Researcher: The target is a YbjN domain-containing protein from Actinomycetota, possibly just one domain of it: MDDAPPLTPQQRSAVQTLITDWLAARLADNPVLASVEYDADPSLNQHRWLARLLGEEKESIMLHFTLKQRMVHFETYVLAQPEENHAAFYEYFLRRNRKLAGAAFSIGHEDAVYLTGALPAAEVNEATLDRILGTFWVAVEDCFQPALRIGFASRFKK

The starting design is a 73-residue minibinder: MEFDPEKLKGLTAEESENLYFQFLDFGKFLGKSKEEAEELFKKFAKKYSAEEIKKARKKSSSEVLKFILEVLK

This is the structural model for those sequences.
């Protein structure tokens, strides 16, 4: 049911500006946001923002935003594949997914865990962006140390 | 000498920052203070060249993590 037509160039430009301005504003007023990098790829007709969020449990949470034709995608690398307890490790994230809306933990490149989501570009506004930022930060902060205790259990000393 | 993310010549600043934060995260998991993890990151930067890190990364990110965890041991 996400069959919304692709954005016009003017609509895409408006969404690109909205995300850019929102990140600039949050960089000024949200101490969790430490830096923003913008990367346009004209050959792919994509706009990307790399936002570094500061966490207490995970020091650096790199949140990627990608504006495509119809959707804005959000992604962060969470944690490497485990050294042990693979089944319990991935089950932990699957159970966490039941508490998320608009995002999910998944197995990605090299069997590492990523948190990903997407939003129709037409639904992007300051409120939905604030919600995504908070959701990603909290979800990663809540899972990081417990997941390490499962997947890297033999290395944990306390 | 203070930590310099560009001390690992041959890596980008982003690559060096990612390694640094991995040291902080896994250091914390292993009971290290931030200061201890930063000192061990300096030791890591002296022990491994950018070439060795890139070679390990081509195999997998887990190979790089093994280098990190060995130094944090």
């Amino acid at each position: 049911m996400d069959d919304a037509p692709p954005l016009t160039p003017q609509q895409r430009s408006a969404v690109q500006t909205l995300i850019t301005d929102w990140l600039a504003a949050r960089l000024a007023d949200n101490p969790v946001l430490a830096s923003v990098e913008y990367d346009a790829d004209p050959s792919l007709n994509q706009h990307r923002w790399l936002a570094r969020l500061l966490g207490e449990e995970k020091e650096s949470i790199m949140l990627h935003f990608t504006l495509k034709q119809r959707m804005v995608h959000f992604e962060t690398y969470v944690l490497a594949q485990p050294e042990e307890n693979h089944a319990a490790f991935y089950e932990y994230f699957l159970r966490r997914n039941r508490k998320l809306a608009g995002a999910a933990f998944s197995i990605g490149h090299e069997d590492a865990v990523y948190l990903t989501g997407a939003l129709p570009a037409a639904e992007v506004n300051e409120a939905t962006l604030d919600r995504i930022l908070g959701t990603f930060w909290v979800a990663v902060e809540d899972c990081f140390q417990p997941a390490l205790r499962i997947g890297f259990a033999s290395r944990f000393k306390k | 000498m203070e930590f310099d993310p560009e001390k690992l010549k041959g890596l980008t600043a982003e690559e060096s920052e990612n390694l640094y934060f991995q040291f902080l995260d896994f250091g914390k998991f292993l009971g290290k203070s931030k200061e201890e993890a930063e000192e061990l990151f300096k030791k890591f930067a002296k022990k491994y060249s950018a070439e060795e890190i890139k070679k390990a990364r081509k195999k997998s990110s887990s190979e790089v993590l093994k280098f990190i965890l060995e130094v944090l041991k």

How does it sit?

Modeller: Mainly through helix 1. There, Glu17 forms a salt bridge with target Arg52, while Phe21, Leu24, Asp25 and Lys28 line the target's Glu56 to Glu59 loop. Binder Phe26, Phe29 and Leu30, joined by Leu65 and Leu69 from helix 4, cover a largely hydrophobic patch around target Leu148, Phe152 and Arg155. All structures and outcomes here are computed, with no measurements behind them. Each variant mutates the template, meaning the best binder so far, and is compared with it.

Researcher: What does Phe29→Tyr/Leu30→Phe/Leu69→Val do to affinity?

Modeller: It sharply lowers predicted affinity. All three original residues touch the patch around target Phe152, and the variant has no reliable pose. An added hydroxyl, a bulkier ring or a shorter side chain could each disturb that packing.

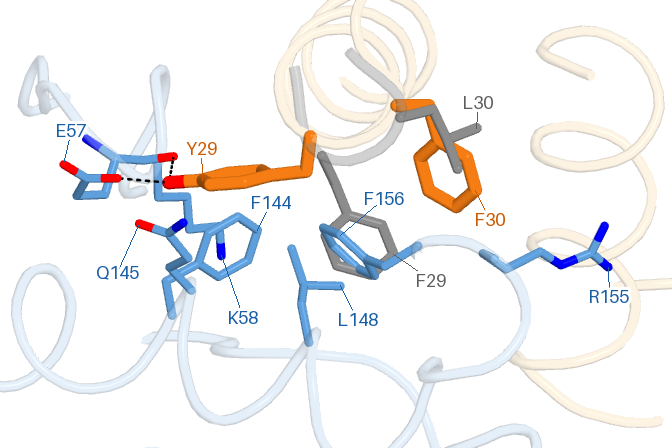
Phe29→Tyr/Leu30→Phe near target Leu148, Arg155 and Phe156, with old side chains gray, new ones orange and target residues blue. These views use one predicted model apiece and draw its polar contacts as dashes; the text counts only contacts that most of the models share.

Researcher: Does Glu17→Val/Leu69→Glu outperform the template?

Modeller: No, it is predicted to do far worse, and its placement is uncertain. Valine cannot keep the salt bridge to target Arg52, and glutamate puts a charge where leucine meets target Phe152. Either could be costly.

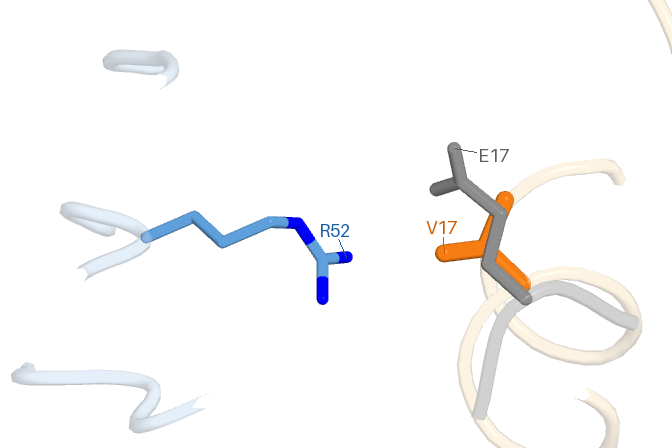
Glu17→Val beside target Arg52, overlaid on the template's pose.

Researcher: Which direction does binding move with Lys28→Arg/Leu65→Val?

Modeller: Upward in the predictions, so this becomes the template. Lys28 hydrogen-bonds to the backbone of target Glu56; arginine, with its broader array of donors, also reaches that of Glu57 and may hold the loop better. Val65 keeps leucine's contact with target Phe152. Elsewhere, binder Glu14 gains contact with target Met62 and binder Gln22 bonds to target Tyr77, while binder Ser61 rearranges its contacts. Neither mutation can be credited alone.

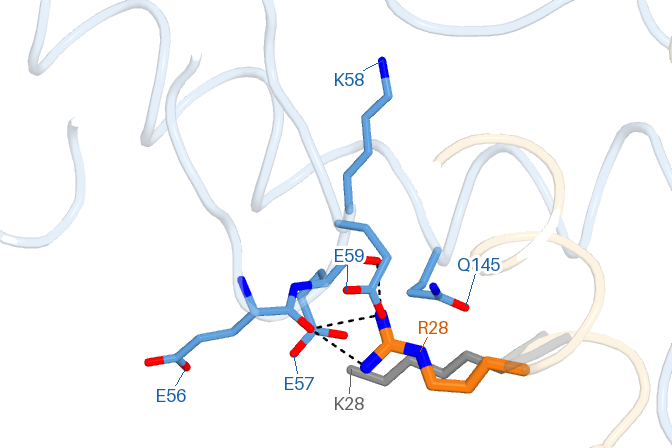
Lys28→Arg beside target Glu56, Glu57 and Lys58.

Researcher: What does Asp25→Glu/Leu69→Gln do to affinity?

Modeller: Predicted affinity falls steeply, and no dependable pose emerges. Asp25 fits against target Lys58, Glu59 and Phe144 and hydrogen-bonds to the Glu59 backbone. Glutamate keeps the charge but may be too long, while Gln69 makes a hydrophobic contact polar.

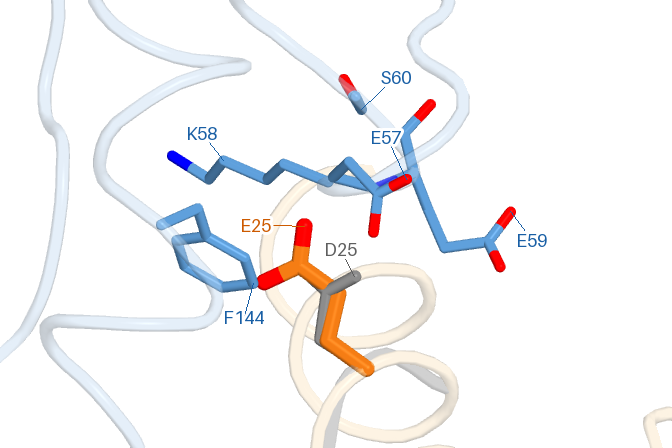
Asp25→Glu near target Lys58, Glu59 and Phe144, overlaid on the template's pose.

Researcher: Is Phe29→Leu/Leu69→Tyr better than the template?

Modeller: No, its computed binding is much weaker, with no clear pose. Phe29 spans target Leu148, Arg149, Phe152, Arg155 and Phe156. Leucine may underfill that space, and Tyr69 may crowd the same patch.

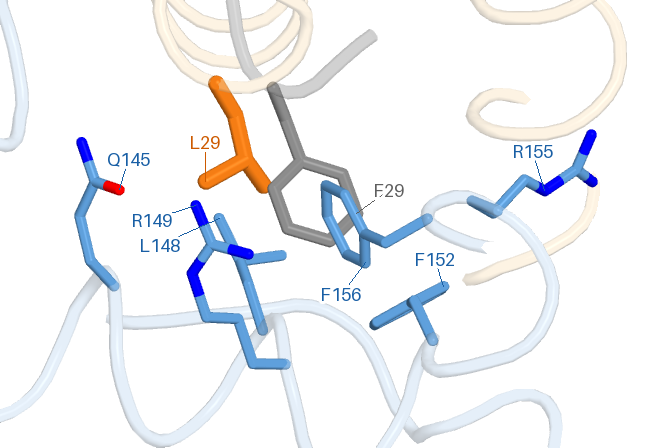
Phe29→Leu among target Leu148, Phe152 and Phe156.

Researcher: Which way does binding go with Phe21→Leu/Leu24→Gly?

Modeller: Far downward, as modelled, and the pose shifts. Leu21 trades the ring's contacts with target Arg52 and Glu59 for Met62 and Tyr77. Gly24 loses hold of target Glu59, and binder Glu17 loses its salt bridge. The smaller side chains probably seat helix 1 less well, and glycine may also loosen it.

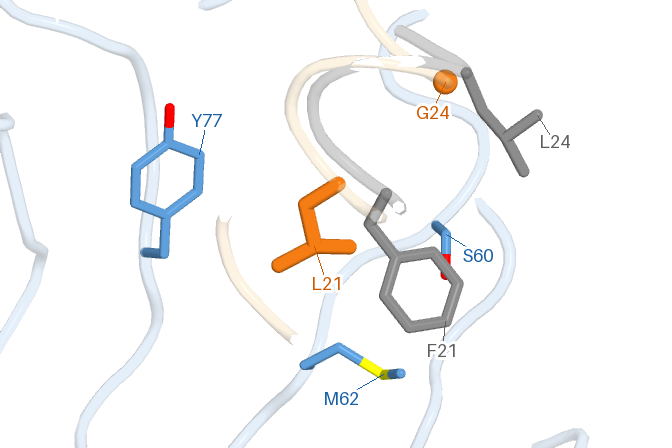
Phe21→Leu/Leu24→Gly near target Ser60, Met62 and Tyr77, with the template overlaid on the new pose.

Researcher: How does Phe26→Leu/Leu69→Ser affect affinity?

Modeller: It is predicted to drop heavily, leaving the placement unresolved. Phe26 rests on target Leu148 and Phe152, and Leu69 on target Phe152 and Arg155, so both mutations plausibly strip cover from one hydrophobic surface.

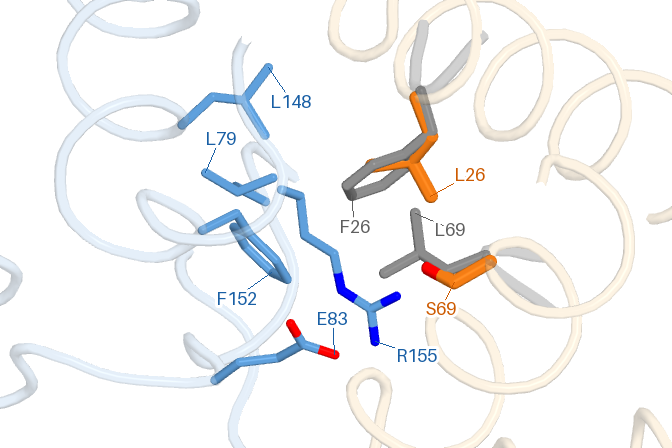
Phe26→Leu/Leu69→Ser near target Leu148, Phe152 and Arg155, overlaid on the template's pose.

Researcher: Does Phe26→Leu/Gly31→Tyr/Ser62→Glu beat the template?

Modeller: No, predicted binding is far poorer, without a trustworthy pose. Besides losing the Phe26 ring, it replaces a flexible loop glycine that has no lasting target contact. It also puts a longer, charged side chain where Ser62, in helix 4, hydrogen-bonds to target Gln81. Any of these could contribute.

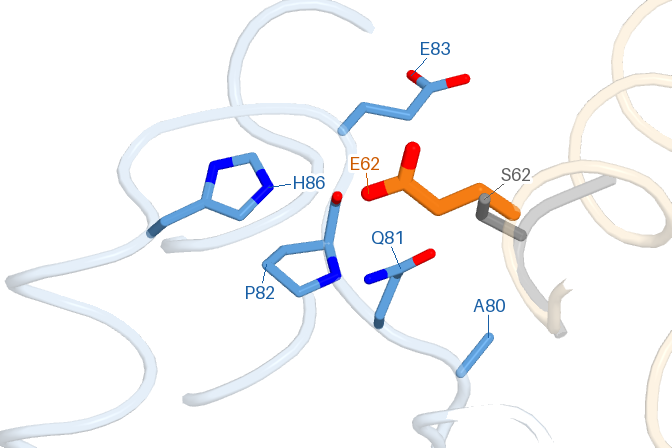
Ser62→Glu near target Gln81 and Glu83, overlaid on the template's pose.

Researcher: Where does Phe21→Tyr/Phe29→Trp take binding?

Modeller: Steeply down in the predictions. Tyr21 keeps target Arg52 and Ser60 but loses Glu59. Trp29 gains a hydrogen bond to the target's Glu57 backbone but leaves Arg149, Phe152 and Arg155. Staying aromatic is apparently not enough at one or both positions.

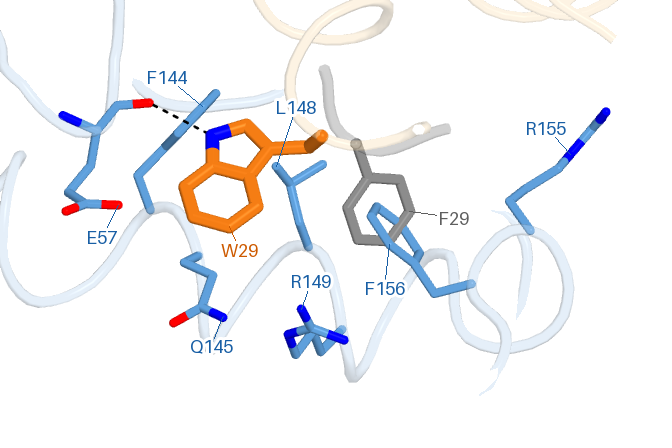
Phe29→Trp near target Glu57, Gln145, Leu148 and Phe156.

Researcher: What does Glu14→Asp/Glu17→Met/Ser62→Gly do to affinity?

Modeller: It greatly lowers computed affinity, and the binder docks differently. Asp14, in helix 1, pairs with target Arg149, and Met17 lies on the hydrophobic patch, while Gly62 only grazes target Arg52. These contacts apparently fail to replace the old arrangement, including the salt bridge to target Arg52 and the hydrogen bond to Gln81.

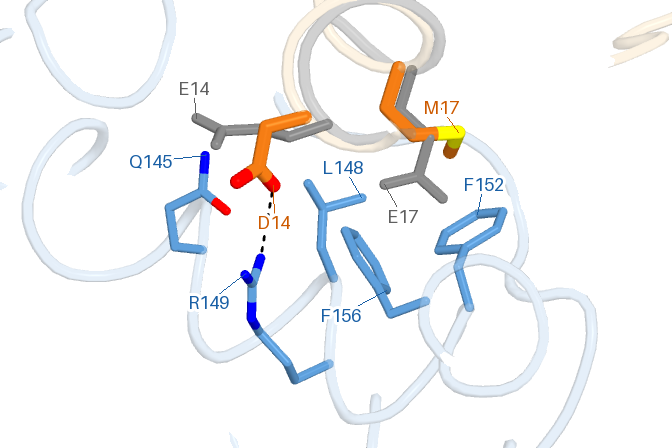
Glu14→Asp/Glu17→Met near target Leu148, Arg149 and Phe152, with the template overlaid on the new pose.

Researcher: Does Asp25→Asn/Gly31→Asn improve on the template?

Modeller: No, it is expected to bind far more weakly, and no pose is convincing. Asparagine keeps roughly the size of Asp25 and removes a negative charge near target Glu59, which might seem helpful. But the carboxylate may be the better partner for that backbone, or the binder's loop may need its glycine.

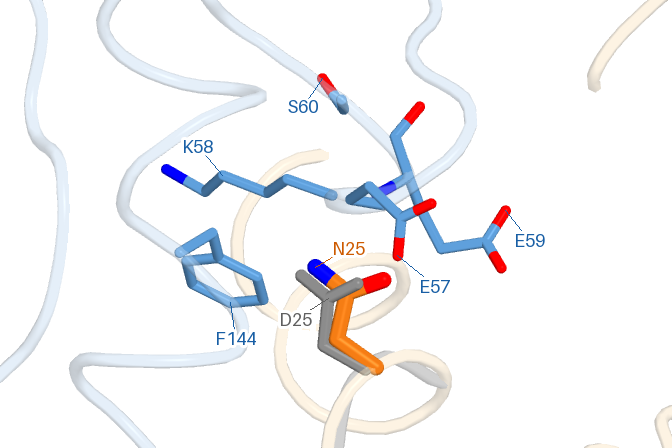
Asp25→Asn near target Lys58 and Glu59, overlaid on the template's pose.

Researcher: Which direction does binding move with Glu14→Arg/Asp25→Gln?

Modeller: Sharply downward, as predicted, with no settled pose. Arg14 could in principle turn repulsion from target Glu37 into attraction. Gln25, however, changes both length and charge at the target's loop, which may outweigh any benefit.

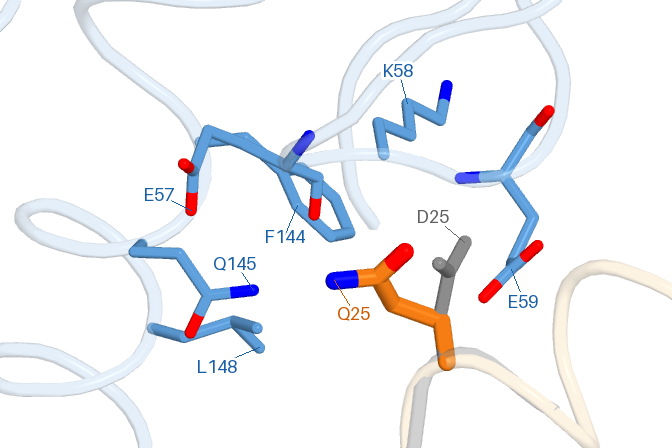
Asp25→Gln near target Glu59 and Phe144, overlaid on the template's pose.

Researcher: What happens to affinity with Glu17→Asp/Asp25→Asn/Gly31→Glu?

Modeller: Modelled affinity falls a long way, and the binder cannot be placed reliably. The shorter Asp17 may struggle to reach target Arg52, and Asp25 and Gly31 again change together, so the causes stay entangled.

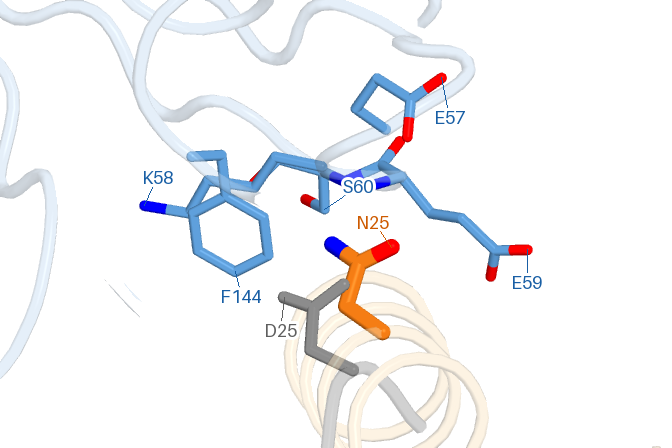
Asp25→Asn beside target Lys58, Glu59 and Phe144.

Researcher: Does Glu14→Leu/Leu30→Phe/Ser61→Pro outperform the template?

Modeller: No, it is predicted to fall far short, in a different pose. Ser61, in helix 4, hydrogen-bonds to the backbone of target Gln81 and Glu110. Proline has neither a hydroxyl nor a backbone NH, and merely rests against target Glu110 and Asp111. Position 14 also moves from target Met62 to His64, and position 30 leaves target Arg155, so proline may be only part of the cause.

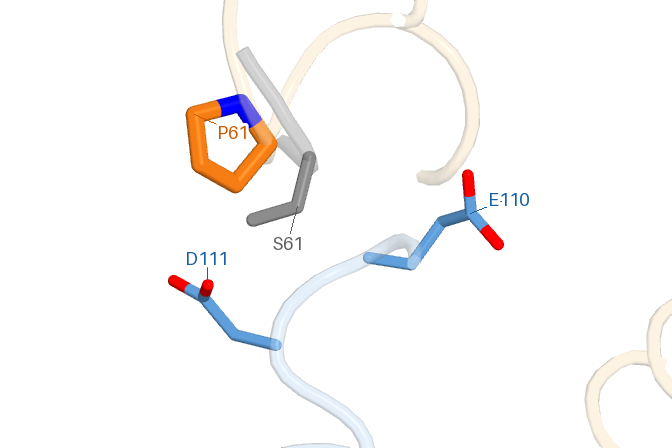
Ser61→Pro beside target Glu110 and Asp111, with the template overlaid on the new pose.

Researcher: Which way does Glu14→Asn/Gln22→Met move binding?

Modeller: Predicted binding stays about flat, so the template is kept. Asn14 replaces the like-charge encounter with target Glu37 by a hydrogen bond. Further along helix 1, Met22 gives up the hydrogen bond to target Tyr77 and only brushes it. A gain and a loss may cancel.

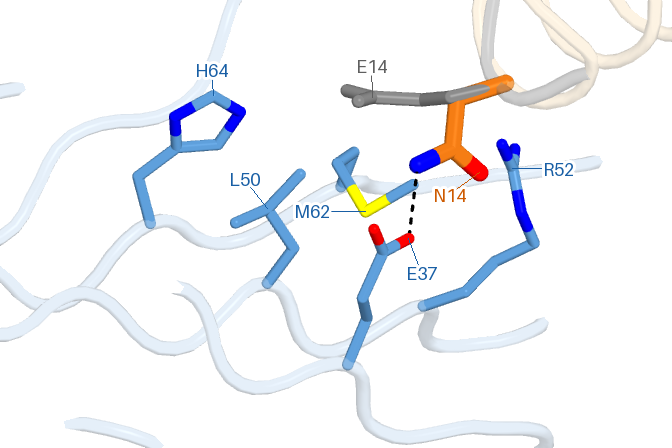
Glu14→Asn near target Glu37, Leu50 and Met62.

Researcher: What does Glu14→Val/Leu30→Ala/Ser60→Gly do to affinity?

Modeller: It raises predicted affinity, and all three mutations join the template. Val14 sits against target Leu50 instead of Met62 and removes the charge near Glu37, plausibly a better match for these strands. Ala30 only skims target Arg155 and Lys157, where leucine leans on Arg155. In a binder loop, Gly60 touches target Gln81 and Glu110 as lightly as serine does, but neighbouring binder Ser61 and Ser62 gain backbone hydrogen bonds to target Gln81, perhaps through added flexibility. The individual contributions are unresolved.

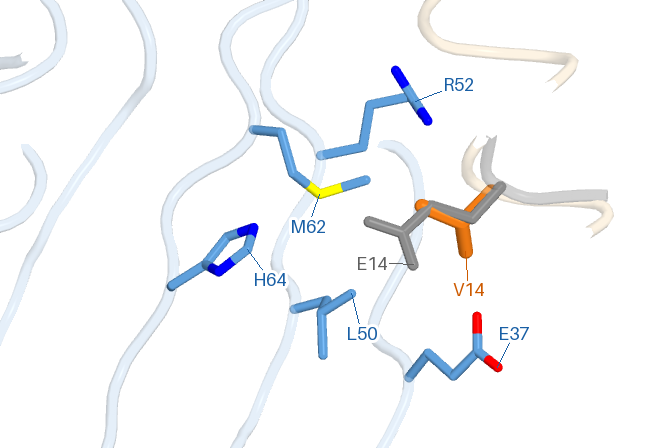
Glu14→Val near target Glu37, Leu50 and Met62.

Researcher: Is Asp25→Asn/Ala30→Ile/Arg57→Pro better than this template?

Modeller: No, computed binding is much worse, with no credible pose. Asp25 again loses its carboxylate, and Ile30 adds bulk near target Arg155. Proline may also disrupt helix 3, where Arg57 lies against target Glu110.

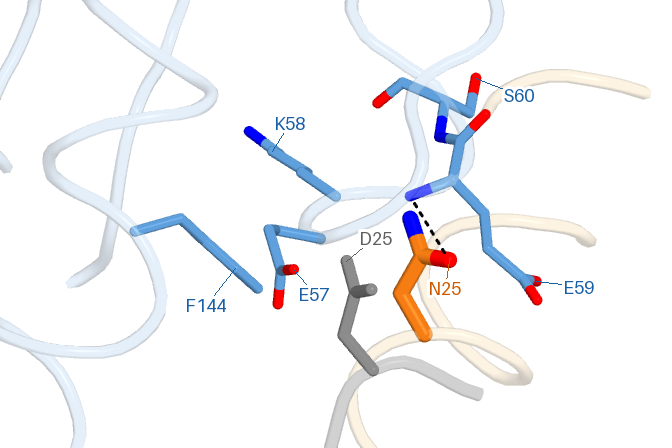
Asp25→Asn near target Lys58, Glu59 and Ser60.

Researcher: Where does binding go with Asn18→Gln/Arg57→Lys?

Modeller: Far downward in the predictions, although both mutations are conservative. Asn18, in helix 1, hydrogen-bonds to target Arg52, whereas the longer glutamine lies on target Met62. Lys57 still touches target Glu110, but binder Phe29 loses a backbone hydrogen bond with target Lys157. Those losses may matter, though they do not clearly explain so large a drop.

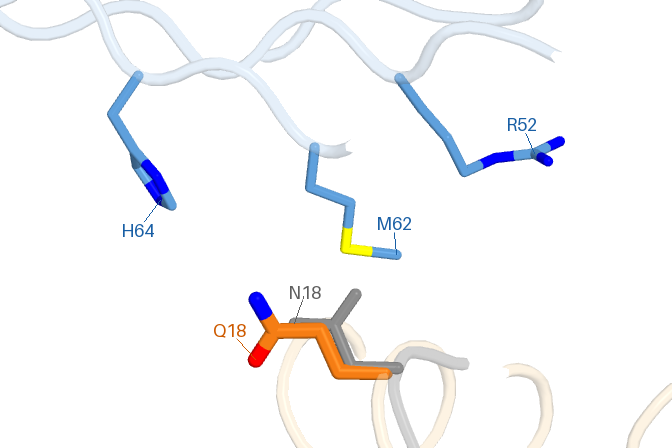
Asn18→Gln near target Arg52, Met62 and His64.

Researcher: What does Gln22→Met/Asp25→Met/Gly31→Ile do to affinity?

Modeller: It cuts predicted affinity severely, and the pose is uncertain. Methionines cannot reproduce the hydrogen bonds to target Tyr77 and the Glu59 backbone. Isoleucine may also strain the binder loop where Gly31 just reaches target Lys157 and Lys158.

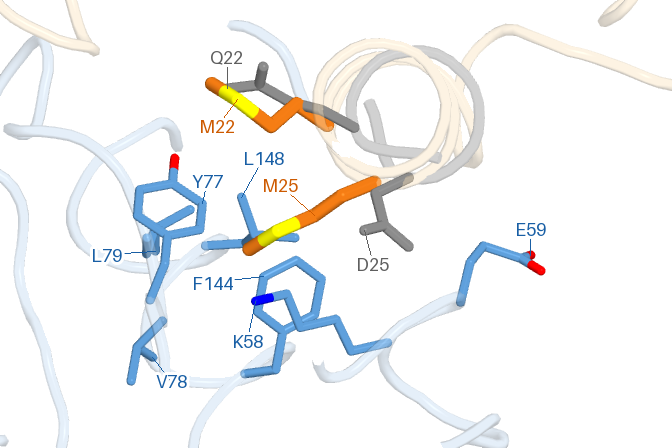
Gln22→Met/Asp25→Met near target Glu59, Tyr77 and Phe144, overlaid on the template's pose.

Researcher: Which design is best overall?

Modeller: The one carrying Glu14→Val/Lys28→Arg/Leu30→Ala/Ser60→Gly/Leu65→Val. It is predicted to bind far better than the start, with a confidently modelled interface. Its sequence is: MEFDPEKLKGLTAVESENLYFQFLDFGRFAGKSKEEAEELFKKFAKKYSAEEIKKARKKGSSEVVKFILEVLK

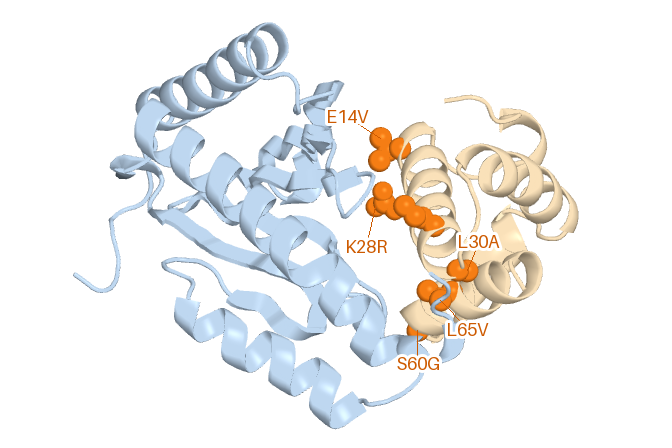
The final complex, with the target pale blue, the binder pale orange and side chains that differ from the start as orange spheres.

Researcher: What does this target want from a binder?

Modeller: Every variant combines mutations, so preferences at single positions are inferences. The predictions favor hydrophobic cover for the patch around target Leu148 and Phe152, supplied by binder Phe26, Phe29, Val65 and Leu69, with alanine sufficient at position 30. Along the target's Glu56 to Glu59 loop, they favor packing from binder Phe21 and Leu24, and hydrogen bonds to the target backbone from a short Asp25 and a long Arg28.

On the target's strands, they favor a small hydrophobic residue at binder position 14 against target Leu50, binder Glu17 and Asn18 as polar partners for target Arg52, and binder Gln22 for target Tyr77. Binder Ser61 and Ser62, following Gly60, supply compact hydrogen bonding around target Gln81 and Glu110, with binder Arg57 alongside.

The predictions argue most consistently against replacing binder Asp25, Phe26, Phe29, Gly31 or Leu69, since every variant that does so fares far worse. They also discourage putting proline or glycine into the contacting helices, and assuming that a similar side chain will preserve a contact that depends on length and shape.